The site studied on this lipoprotein with a Yx(FWY)xxD motif posed a problem of mixed chemistry. Built mostly of loops, with smaller contributions from helix and strand, it placed flexible, positively charged side chains among apolar residues and exposed backbone. A binder had to accommodate all of these while compensating for the water it displaced from polar groups. All structures and outcomes described here were computed, and none was measured.

The target sequence was: MQLLRVSTALTALLLSTTVLAADAPPASSPLKSAHGVLVNSSGMTVYTYDKDAAGSGKSSCVETCARNWPPVTAGSAALAEPWSVVTREDGSKQLAHKGKPLYTFIKDKKEGDKTGDGVGGAWHVVTDPAR

The starting antibody Fv was: VH: EVKLEESGGGLVQPGGSMKLSCAASGFTLKYISMDWVRQSPEKGLEWVAEINSEAYNYATNYAESVKGRFTISRDDSRSVVYLQMNNLKPEDTGIYYCTGDGFDYWGQGTTLTVSS VL: DIVLTQSPASLAVSLGQRATISCRASESLNYLGIDELNWFQQKAGQPPKFLIYAASYLLSGVPARFSGSGSGTDFSLIIHPVEEDDTAVYFCQQSKKFPYTFGGGTKLEIK

Predicted complex (target, then binder):
């Protein structure tokens, strides 16, 4: 799939929008839900980390922690609430939901795995993100 | 099924070079970190090197004992990880395991013997 | 480097007994609230097999008779009840800092 600056819209909402992009509504959530939790584009469960205070703009899981809990990479597209971007200490861009940076877990091997939930009492799946 | 298969080991004289390969199948290599771990009777299990996934710009880390002599690399399109070993020493003798995805998957190992 | 000291170096247990293997780290393995201590099993002629991560979390497919406990610098791998298939060398490993390091191993024999 590619965006050519003139793209096909997911819906051609009847909105009289002034946006030049095919009058489509803003792109849907950059991630989706499956099995009651938020997942990335490959269907892998994503997690929040309690040491990342919501809205702080910081991603605390660095170095070897990040080997075990890989940050979810933010794309270049503009995001609307509840989505935002956190810039990590190494300059990379991480996707955040409700102000909390998102990660995957290295021990999850397939869609539906949620083996990171509750690890250390600090790692949590994101349940039904619309709440 | 995930499978890792090492090759390239053998006998080499001190000061020589050798390149190990690790063929991976059963997952998409570019999303995972890969490591080399070696094992010898004298030192047991010893982590050697790591190469991270595409998301981490393939960053590498090395054990101090091999830094400057060994180079880990990967070719994600061919699903192969390499370990280039230069200036080999008798202390580098051992079984070299390719391991991946946080040490969850291991090959059967390939043996390197550095001896005159 | 973080040194991991395992004890005992070997032990023999009867079927159905509890085996306890200790691992002590030269510094705390707690990193950002998680104890970064892992356990591996290695059977003769085979590569290591990952059993437990973050001190106490079993990998998928590992039997419930394996468990891990401990925190900080002192950790244990517990096998109860011990079965014939458990004959192996067991290694602890830390993933808090590079270089990752392994314990010297504990050989478990079933009698």
């Amino acid at each position: 799939m590619q965006l050519l600056r003139v793209s096909t819209a997911l819906t051609a909402l009847l909105l009289s929008t002034t946006v030049l992009a095919a009058d489509a509504p803003p792109a849907s959530s950059p991630l989706k839900s499956a099995h009651g939790v938020l997942v990335n584009s490959s269907g892998m469960t994503v997690y929040t980390y309690d040491k990342d205070a919501a809205g702080s703009g910081k991603s605390s899981c660095v170095e070897t922690c990040a080997r075990n809990w890989p940050p979810v990479t933010a794309g270049s597209a503009a995001l609307a609430e509840p989505w935002s971007v956190v810039t990590r200490e190494d300059g990379s861009k991480q996707l955040a939901h409700k102000g909390k940076p998102l990660y995957t877990f290295i021990k999850d091997k397939k869609e539906g795995d949620k083996t990171g939930d509750g690890v250390g009492g600090a790692w949590h799946v994101v349940t039904d993100p619309a709440r | 099924e995930v499978k890792l298969e090492e090759s390239g080991g053998g006998l080499v004289q001190p000061g020589g070079s050798m390149k190990l390969s690790c063929a991976a199948s059963g997952f998409t290599l570019k999303y995972i970190s890969m490591d080399w771990v070696r094992q010898s009777p004298e030192k047991g299990l010893e982590w050697v090197a790591e190469i991270n996934s595409e998301a981490y710009n393939y960053a590498t880390n090395y054990a101090e004992s091999v830094k400057g002599r060994f180079t880990i690399s990967r070719d994600d399109s061919r699903s192969v990880v390499y370990l280039q070993m230069n200036n080999l020493k008798p202390e580098d003798t051992g079984i070299y395991y390719c391991t991946g995805d946080g040490f969850d998957y291991w090959g059967q190992g390939t043996t390197l013997t550095v001896s005159s | 480097d973080i040194v991991l000291t395992q004890s005992p170096a070997s032990l023999a247990v009867s079927l159905g007994q509890r085996a306890t293997i200790s691992c002590r780290a030269s510094e705390s393995l707690n990193y950002l609230g998680i104890d970064e201590l892992n356990w591996f099993q290695q059977k003769a002629g085979q590569p290591p097999k990952f059993l437990i991560y973050a001190a106490s979390y079993l990998l998928s497919g590992v039997p419930a008779r394996f468990s891990g406990s401990g925190s900080g610098t002192d950790f244990s791998l517990i096998i109860h009840p011990v079965e014939e298939d458990d004959t192996a060398v067991y290694f602890c490993q830390q993933s808090k800092k590079f270089p990752y390091t392994f314990g010297g191993g504990t050989k478990l024999e079933i009698k």

Residues are numbered sequentially along each chain, without an antibody numbering scheme. Each round edited the best design so far, called the current lead, and was judged against it.

## Round 1: light Y53S/Y57R

Light Tyr53, a framework residue, lay against target Phe105 and Lys107 and hydrogen-bonded to the backbone of Thr115. Light Tyr57, in CDR-L2, touched target Val119 and hydrogen-bonded to the backbones of Gly118 and Gly120. The Y53S/Y57R variant was predicted to bind the target less well than the starting design, which remained the lead. It could not be placed reliably on the target. Removing two aromatic rings probably cost packing, but the effects of the two edits could not be separated.

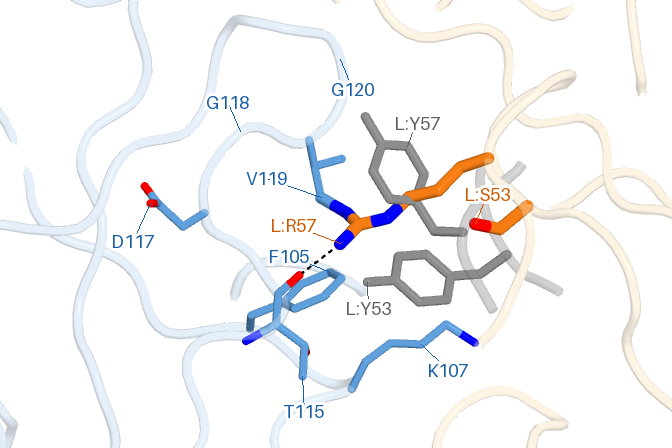
Light Y53S/Y57R is shown near target Phe105, Lys107, Thr115 and Val119, with old side chains gray, new ones orange and target residues blue. Here and below, any dashes link polar atoms that lie close in one sampled model; a bond that most other predictions lack is treated as absent in the text.

## Round 2: light K97R

Light Lys97, in CDR-L3, only grazed target Thr64. K97R was predicted to favor complex formation and was carried forward. The arginine kept the positive charge and made equally marginal contact with Thr64, so the contacts did not explain the gain.

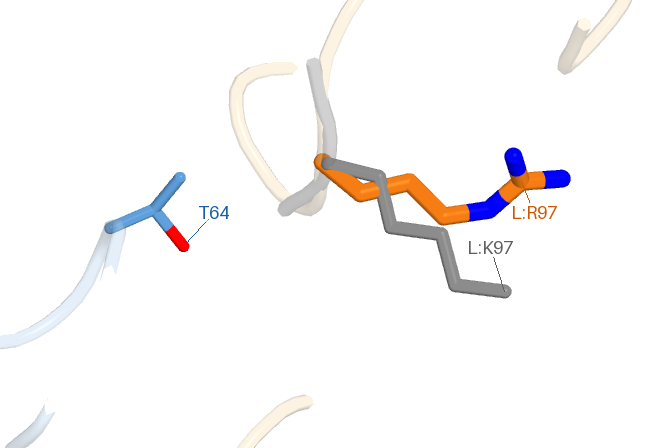
Light K97R is shown beside target Thr64.

## Round 3: light L32K

Light Leu32, in CDR-L1, rested on target Cys65 and formed a hydrogen bond to target Tyr49 through its own backbone. With L32K, predicted binding fell far below that of the current lead, and the edit was dropped. No dependable binding arrangement emerged. Lysine presumably brought a charge that was costly to bury against cysteine, and the nearby target Lys51 may have repelled it.

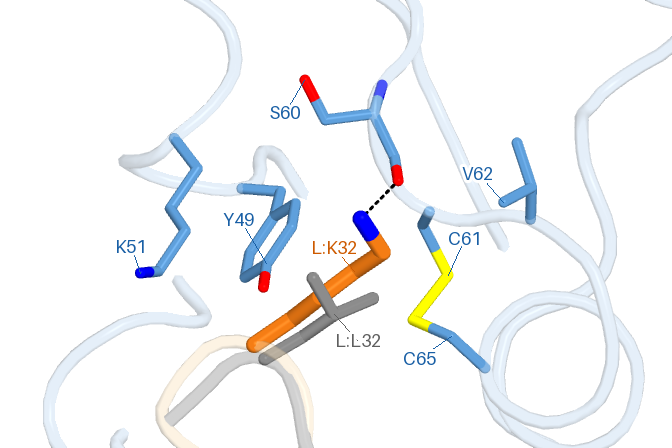
Light L32K is shown with target Tyr49, Lys51 and Cys65.

## Round 4: heavy D101N and light Y100S

Heavy Asp101, in CDR-H3, held target Lys109 through a salt bridge and a backbone hydrogen bond. Light Tyr100, in CDR-L3, packed against target Thr64 and Arg67. The binder carrying both edits underperformed the current lead in predicted binding and was set aside. Its position on the target was uncertain. Loss of the charge, the ring or both could have been responsible.

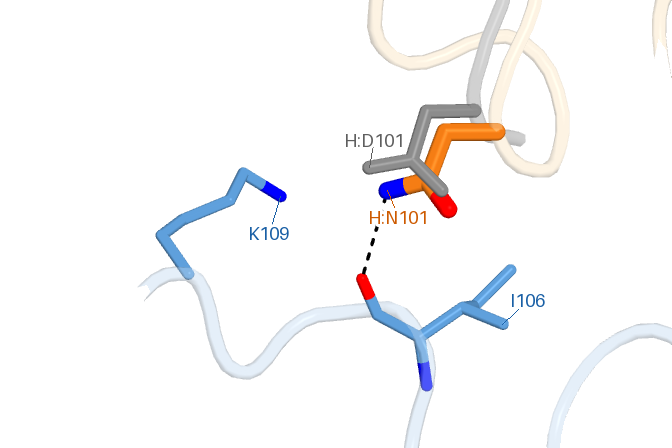
Heavy D101N is shown near target Ile106 and Lys109.

## Round 5: heavy E50D/A55Q

Both positions lay in CDR-H2. Heavy Glu50 leaned on target Arg67 and formed a salt bridge with it, whereas heavy Ala55 had no persistent contact. For predicted binding, E50D/A55Q was beneficial, and the variant became the lead.

The shorter Asp50 kept the salt bridge. Gln55 reached the target, hydrogen-bonding to Thr73 and the backbone of Pro71, and heavy Tyr56 gained packing on target Pro70. The added reach of an amide offered a plausible explanation, although neither edit was tested alone.

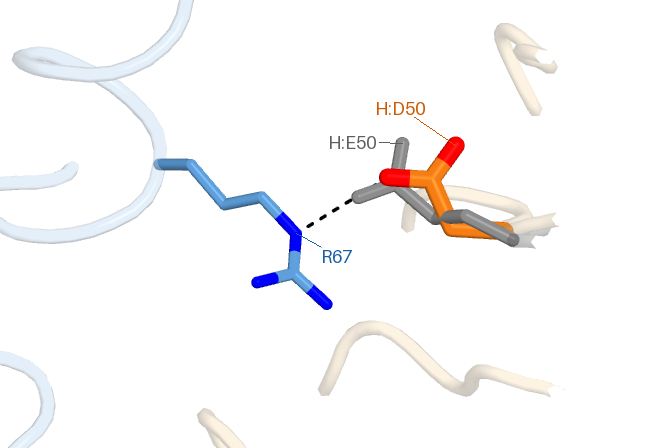
Heavy E50D is shown beside target Arg67.

## Round 6: light S95D

Light Ser95, in CDR-L3, hydrogen-bonded through its backbone to target Thr64. The S95D variant was predicted to be a better binder than the current lead and replaced it. Asp95 retained that bond and added one to target Asn68, while light Ile34 lost its packing on target Val119. A carboxylate can accept a hydrogen bond from an asparagine amide, which may have helped in this particular background.

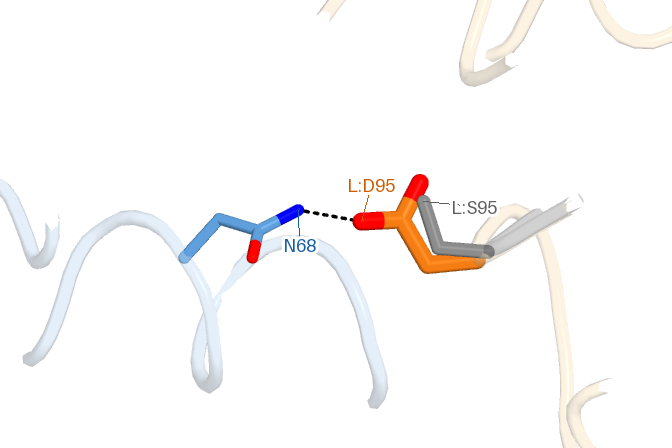
Light S95D is shown beside target Asn68.

## Round 7: light Y57S

In the current lead, light Tyr57 covered target Val119 and hydrogen-bonded to the backbone of Gly120. Y57S was predicted to disfavor complex formation and was not kept. Serine made no lasting contact with the target. Although it retained a hydroxyl, it probably lacked both the length to reach the backbone and the apolar surface to cover valine.

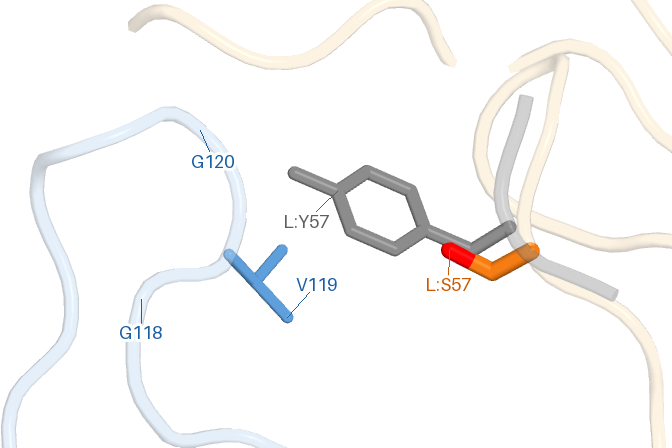
Light Y57S is shown with target Gly118, Val119 and Gly120.

## Round 8: heavy S33V

Heavy Ser33, in CDR-H1, made only glancing contact with target Ile106. S33V raised predicted binding relative to the current lead and was adopted.

Val33 packed against target Arg67, and other binder residues joined it: heavy Asp35 gained a salt bridge to that arginine, and light Tyr100 gained packing and a hydrogen bond. Arginine has an apolar stem as well as a charged tip, so the valine may have steadied it in a position that suited these partners.

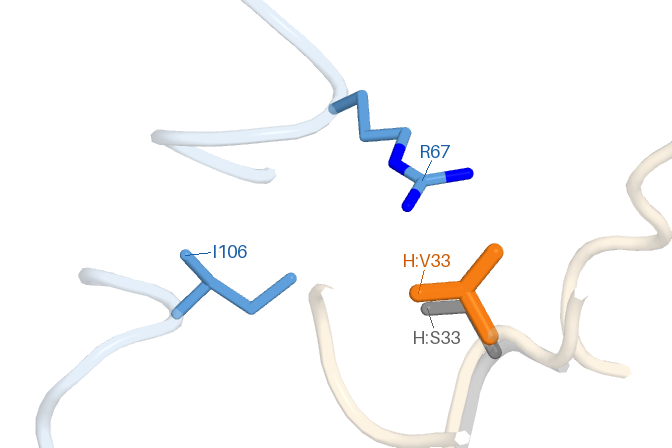
Heavy S33V is shown with target Arg67 and Ile106.

## Round 9: light Y53E

Light Tyr53 packed against target Phe105 and Lys107 in the current lead. The binder carrying Y53E fell far short of that lead in predicted binding and was discarded. The model gave no trustworthy placement for it. Glutamate might in principle have paired with the lysine, but this apparently could not replace a broad ring lying against both side chains.

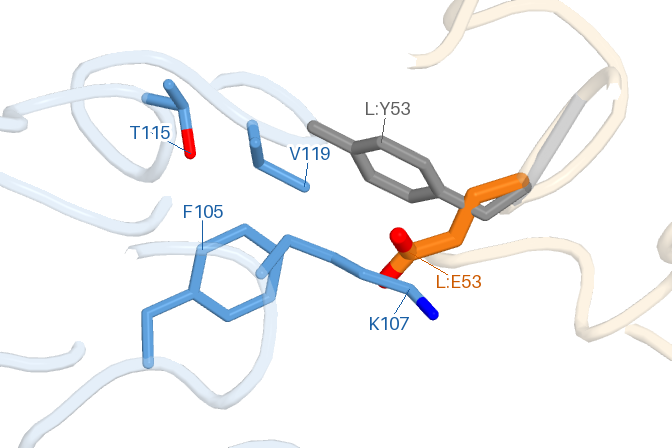
Light Y53E, laid onto the earlier design's pose, is shown with target Phe105, Lys107, Thr115 and Val119.

## Round 10: light Y100F

Light Tyr100 lay against target Thr64 and Arg67 and hydrogen-bonded to the arginine. As far as predicted binding went, Y100F was beneficial, and it entered the lead.

Phenylalanine kept both packing contacts without the hydrogen bond. Elsewhere, light Tyr53 regained its bond to the backbone of target Thr115, while light Leu32 and Ile34 lost packing on target Tyr49 and Trp123, respectively. The ring seemed to be the useful part, and the hydroxyl may not have repaid the cost of shedding its water.

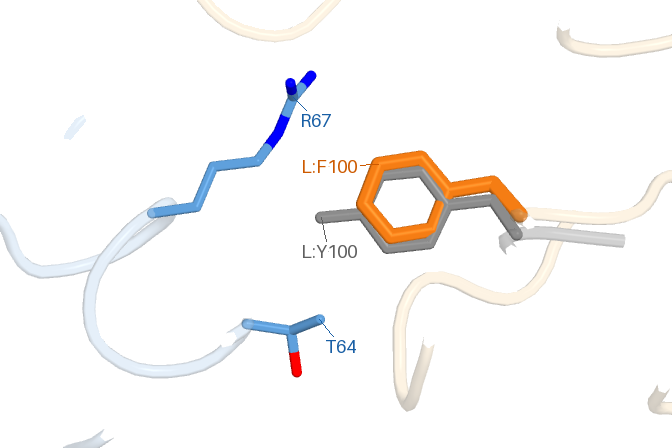
Light Y100F is shown with target Thr64 and Arg67.

## Round 11: light Y53R

Light Tyr53 now combined its packing on target Phe105 and Lys107 with the hydrogen bond to the Thr115 backbone. The Y53R variant was predicted to be a far worse binder than the current lead, which was retained. No reliable complex was obtained. Repulsion from Lys107 may have contributed, but since glutamate had also fared badly, loss of the tyrosine's fit was the simpler inference.

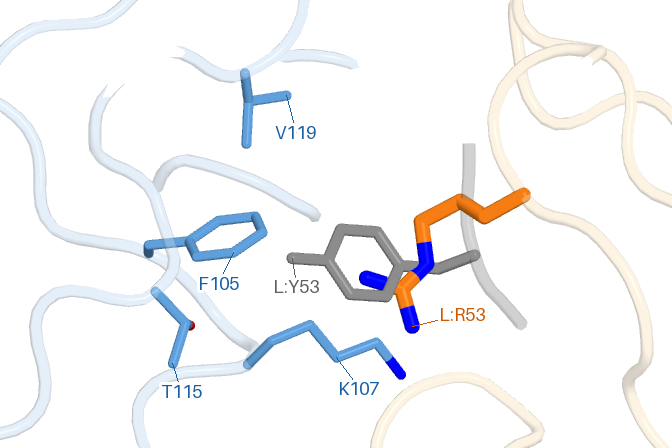
Light Y53R is shown with target Phe105, Lys107, Thr115 and Val119.

## Round 12: heavy D101G

Heavy Asp101 engaged target Lys109 through packing, a salt bridge and a backbone hydrogen bond. D101G was predicted to leave complex formation essentially unaffected, and the lead kept its aspartate.

Glycine preserved only the backbone bond. Heavy Tyr105 gained packing on Lys109, and heavy Gln55 lost its packing on target Thr73. The salt bridge appeared dispensable, perhaps because heavy Asp104 could also pair with this lysine. This suggested, without proving it, that light Y100S had caused the decline in round 4.

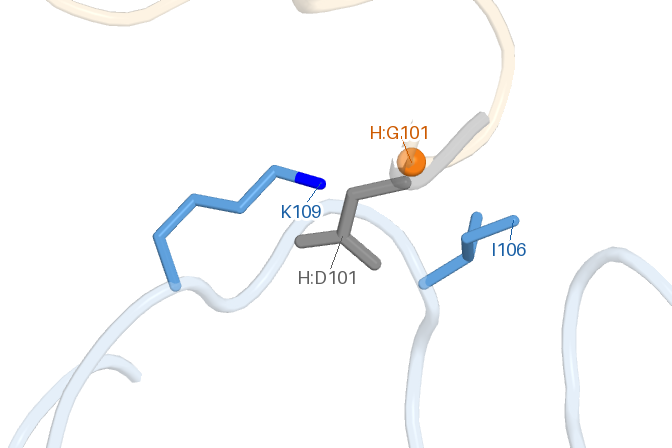
Heavy D101G is shown near target Ile106 and Lys109.

## Round 13: heavy Y56H

Heavy Tyr56, in CDR-H2, rested on target Pro70 and Pro71 and hydrogen-bonded to the backbone of the latter. With Y56H, predicted binding stayed about level with the current lead, and the edit was not taken up. Histidine still contacted both prolines, although the hydrogen bond disappeared, as did the packing of heavy Gln55 on target Thr73. Proline packs well against aromatic faces, and the smaller ring seemed sufficient.

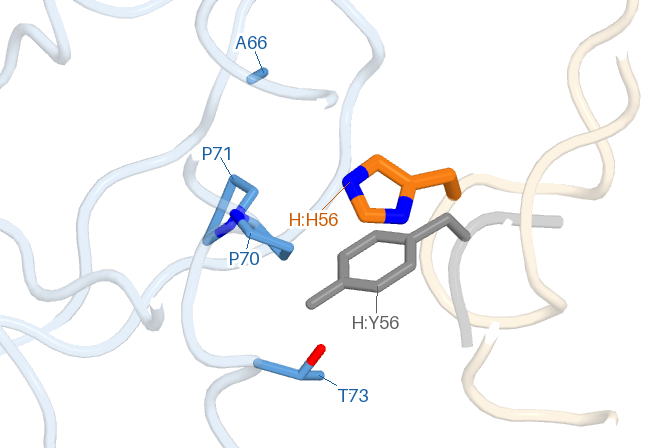
Heavy Y56H is shown with target Ala66, Pro70, Pro71 and Thr73.

## Round 14: light D95S

Light Asp95 hydrogen-bonded to target Asn68, and this edit restored the original serine. The binder carrying D95S roughly matched the current lead in predicted binding, so aspartate stayed. Serine lost the Asn68 bond and only brushed target Thr64. The advantage seen in round 6 may therefore have depended on the surrounding sequence, which had since acquired heavy S33V and light Y100F.

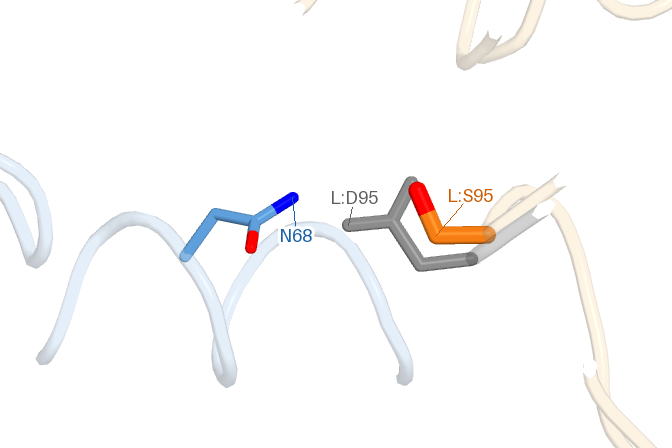
Light D95S is shown beside target Asn68.

## Round 15: light F100A

Light Phe100 packed against target Thr64 and Arg67. For predicted binding, F100A was strongly detrimental, and it was rejected.

Alanine held no consistent contact with the target. Light Leu32 shifted from target Cys65 to Tyr49 and Ser60, and light Ile34 regained target Trp123, but these contacts evidently did not compensate. Together with the phenylalanine result and the serine-containing variant of round 4, this pointed to a need for a large ring against the target helix.

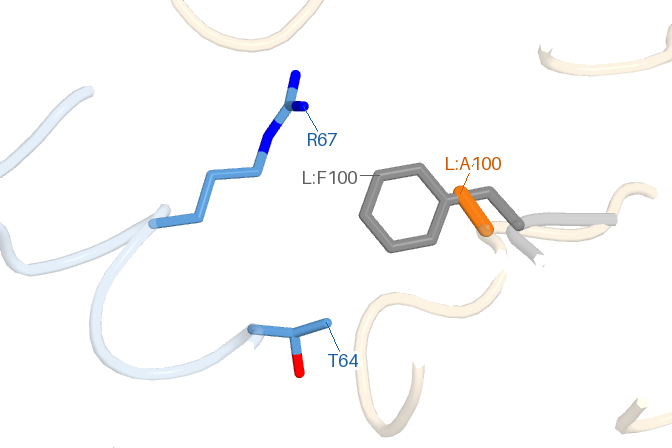
Light F100A is shown with target Thr64 and Arg67.

## The resulting design and the preferences of the site

The best design overall was the lead established in round 10, carrying heavy S33V/E50D/A55Q and light S95D/K97R/Y100F. It was predicted to bind far better than the starting antibody, with a confidently modelled interface.

Its sequence was: VH: EVKLEESGGGLVQPGGSMKLSCAASGFTLKYIVMDWVRQSPEKGLEWVADINSEQYNYATNYAESVKGRFTISRDDSRSVVYLQMNNLKPEDTGIYYCTGDGFDYWGQGTTLTVSS VL: DIVLTQSPASLAVSLGQRATISCRASESLNYLGIDELNWFQQKAGQPPKFLIYAASYLLSGVPARFSGSGSGTDFSLIIHPVEEDDTAVYFCQQDKRFPFTFGGGTKLEIK

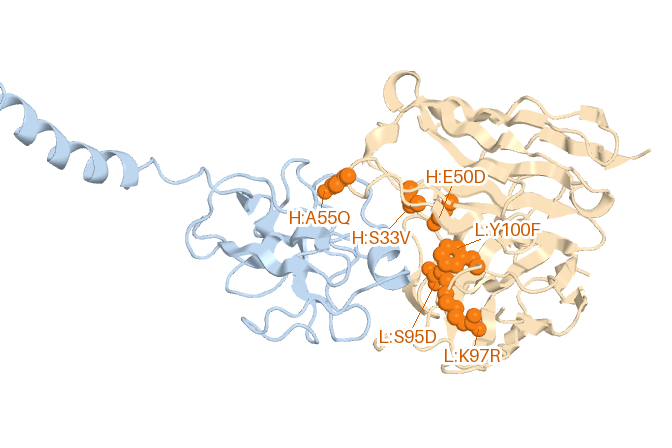
The whole final complex is shown with the target pale blue, the binder pale orange and the side chains that differ from the start as orange spheres.

The predictions favored surrounding target Arg67 with both apolar and acidic groups: valine at heavy 33, phenylalanine at light 100 and aspartates at heavy 35 and 50. They also favored tyrosine at light 53 against target Phe105 and Lys107, tyrosine at light 57 against Val119, and leucine at light 32 against Cys65. Heavy Asp104 paired with target Lys107 and Lys109, although its contribution was never tested.

Other positions allowed more latitude. Heavy 56 accepted either tyrosine or histidine over the target prolines, heavy 101 tolerated glycine, and light 95 ultimately accepted serine or aspartate. Glutamine at heavy 55 was favored only as part of a pair, and arginine at light 97 for no evident structural reason.

The predictions argued against small side chains at light 57 and 100, either charge at light 53, and lysine at light 32. Despite the positive charges on this site, they favored preserving aromatic and apolar packing over trading it for a possible ion pair.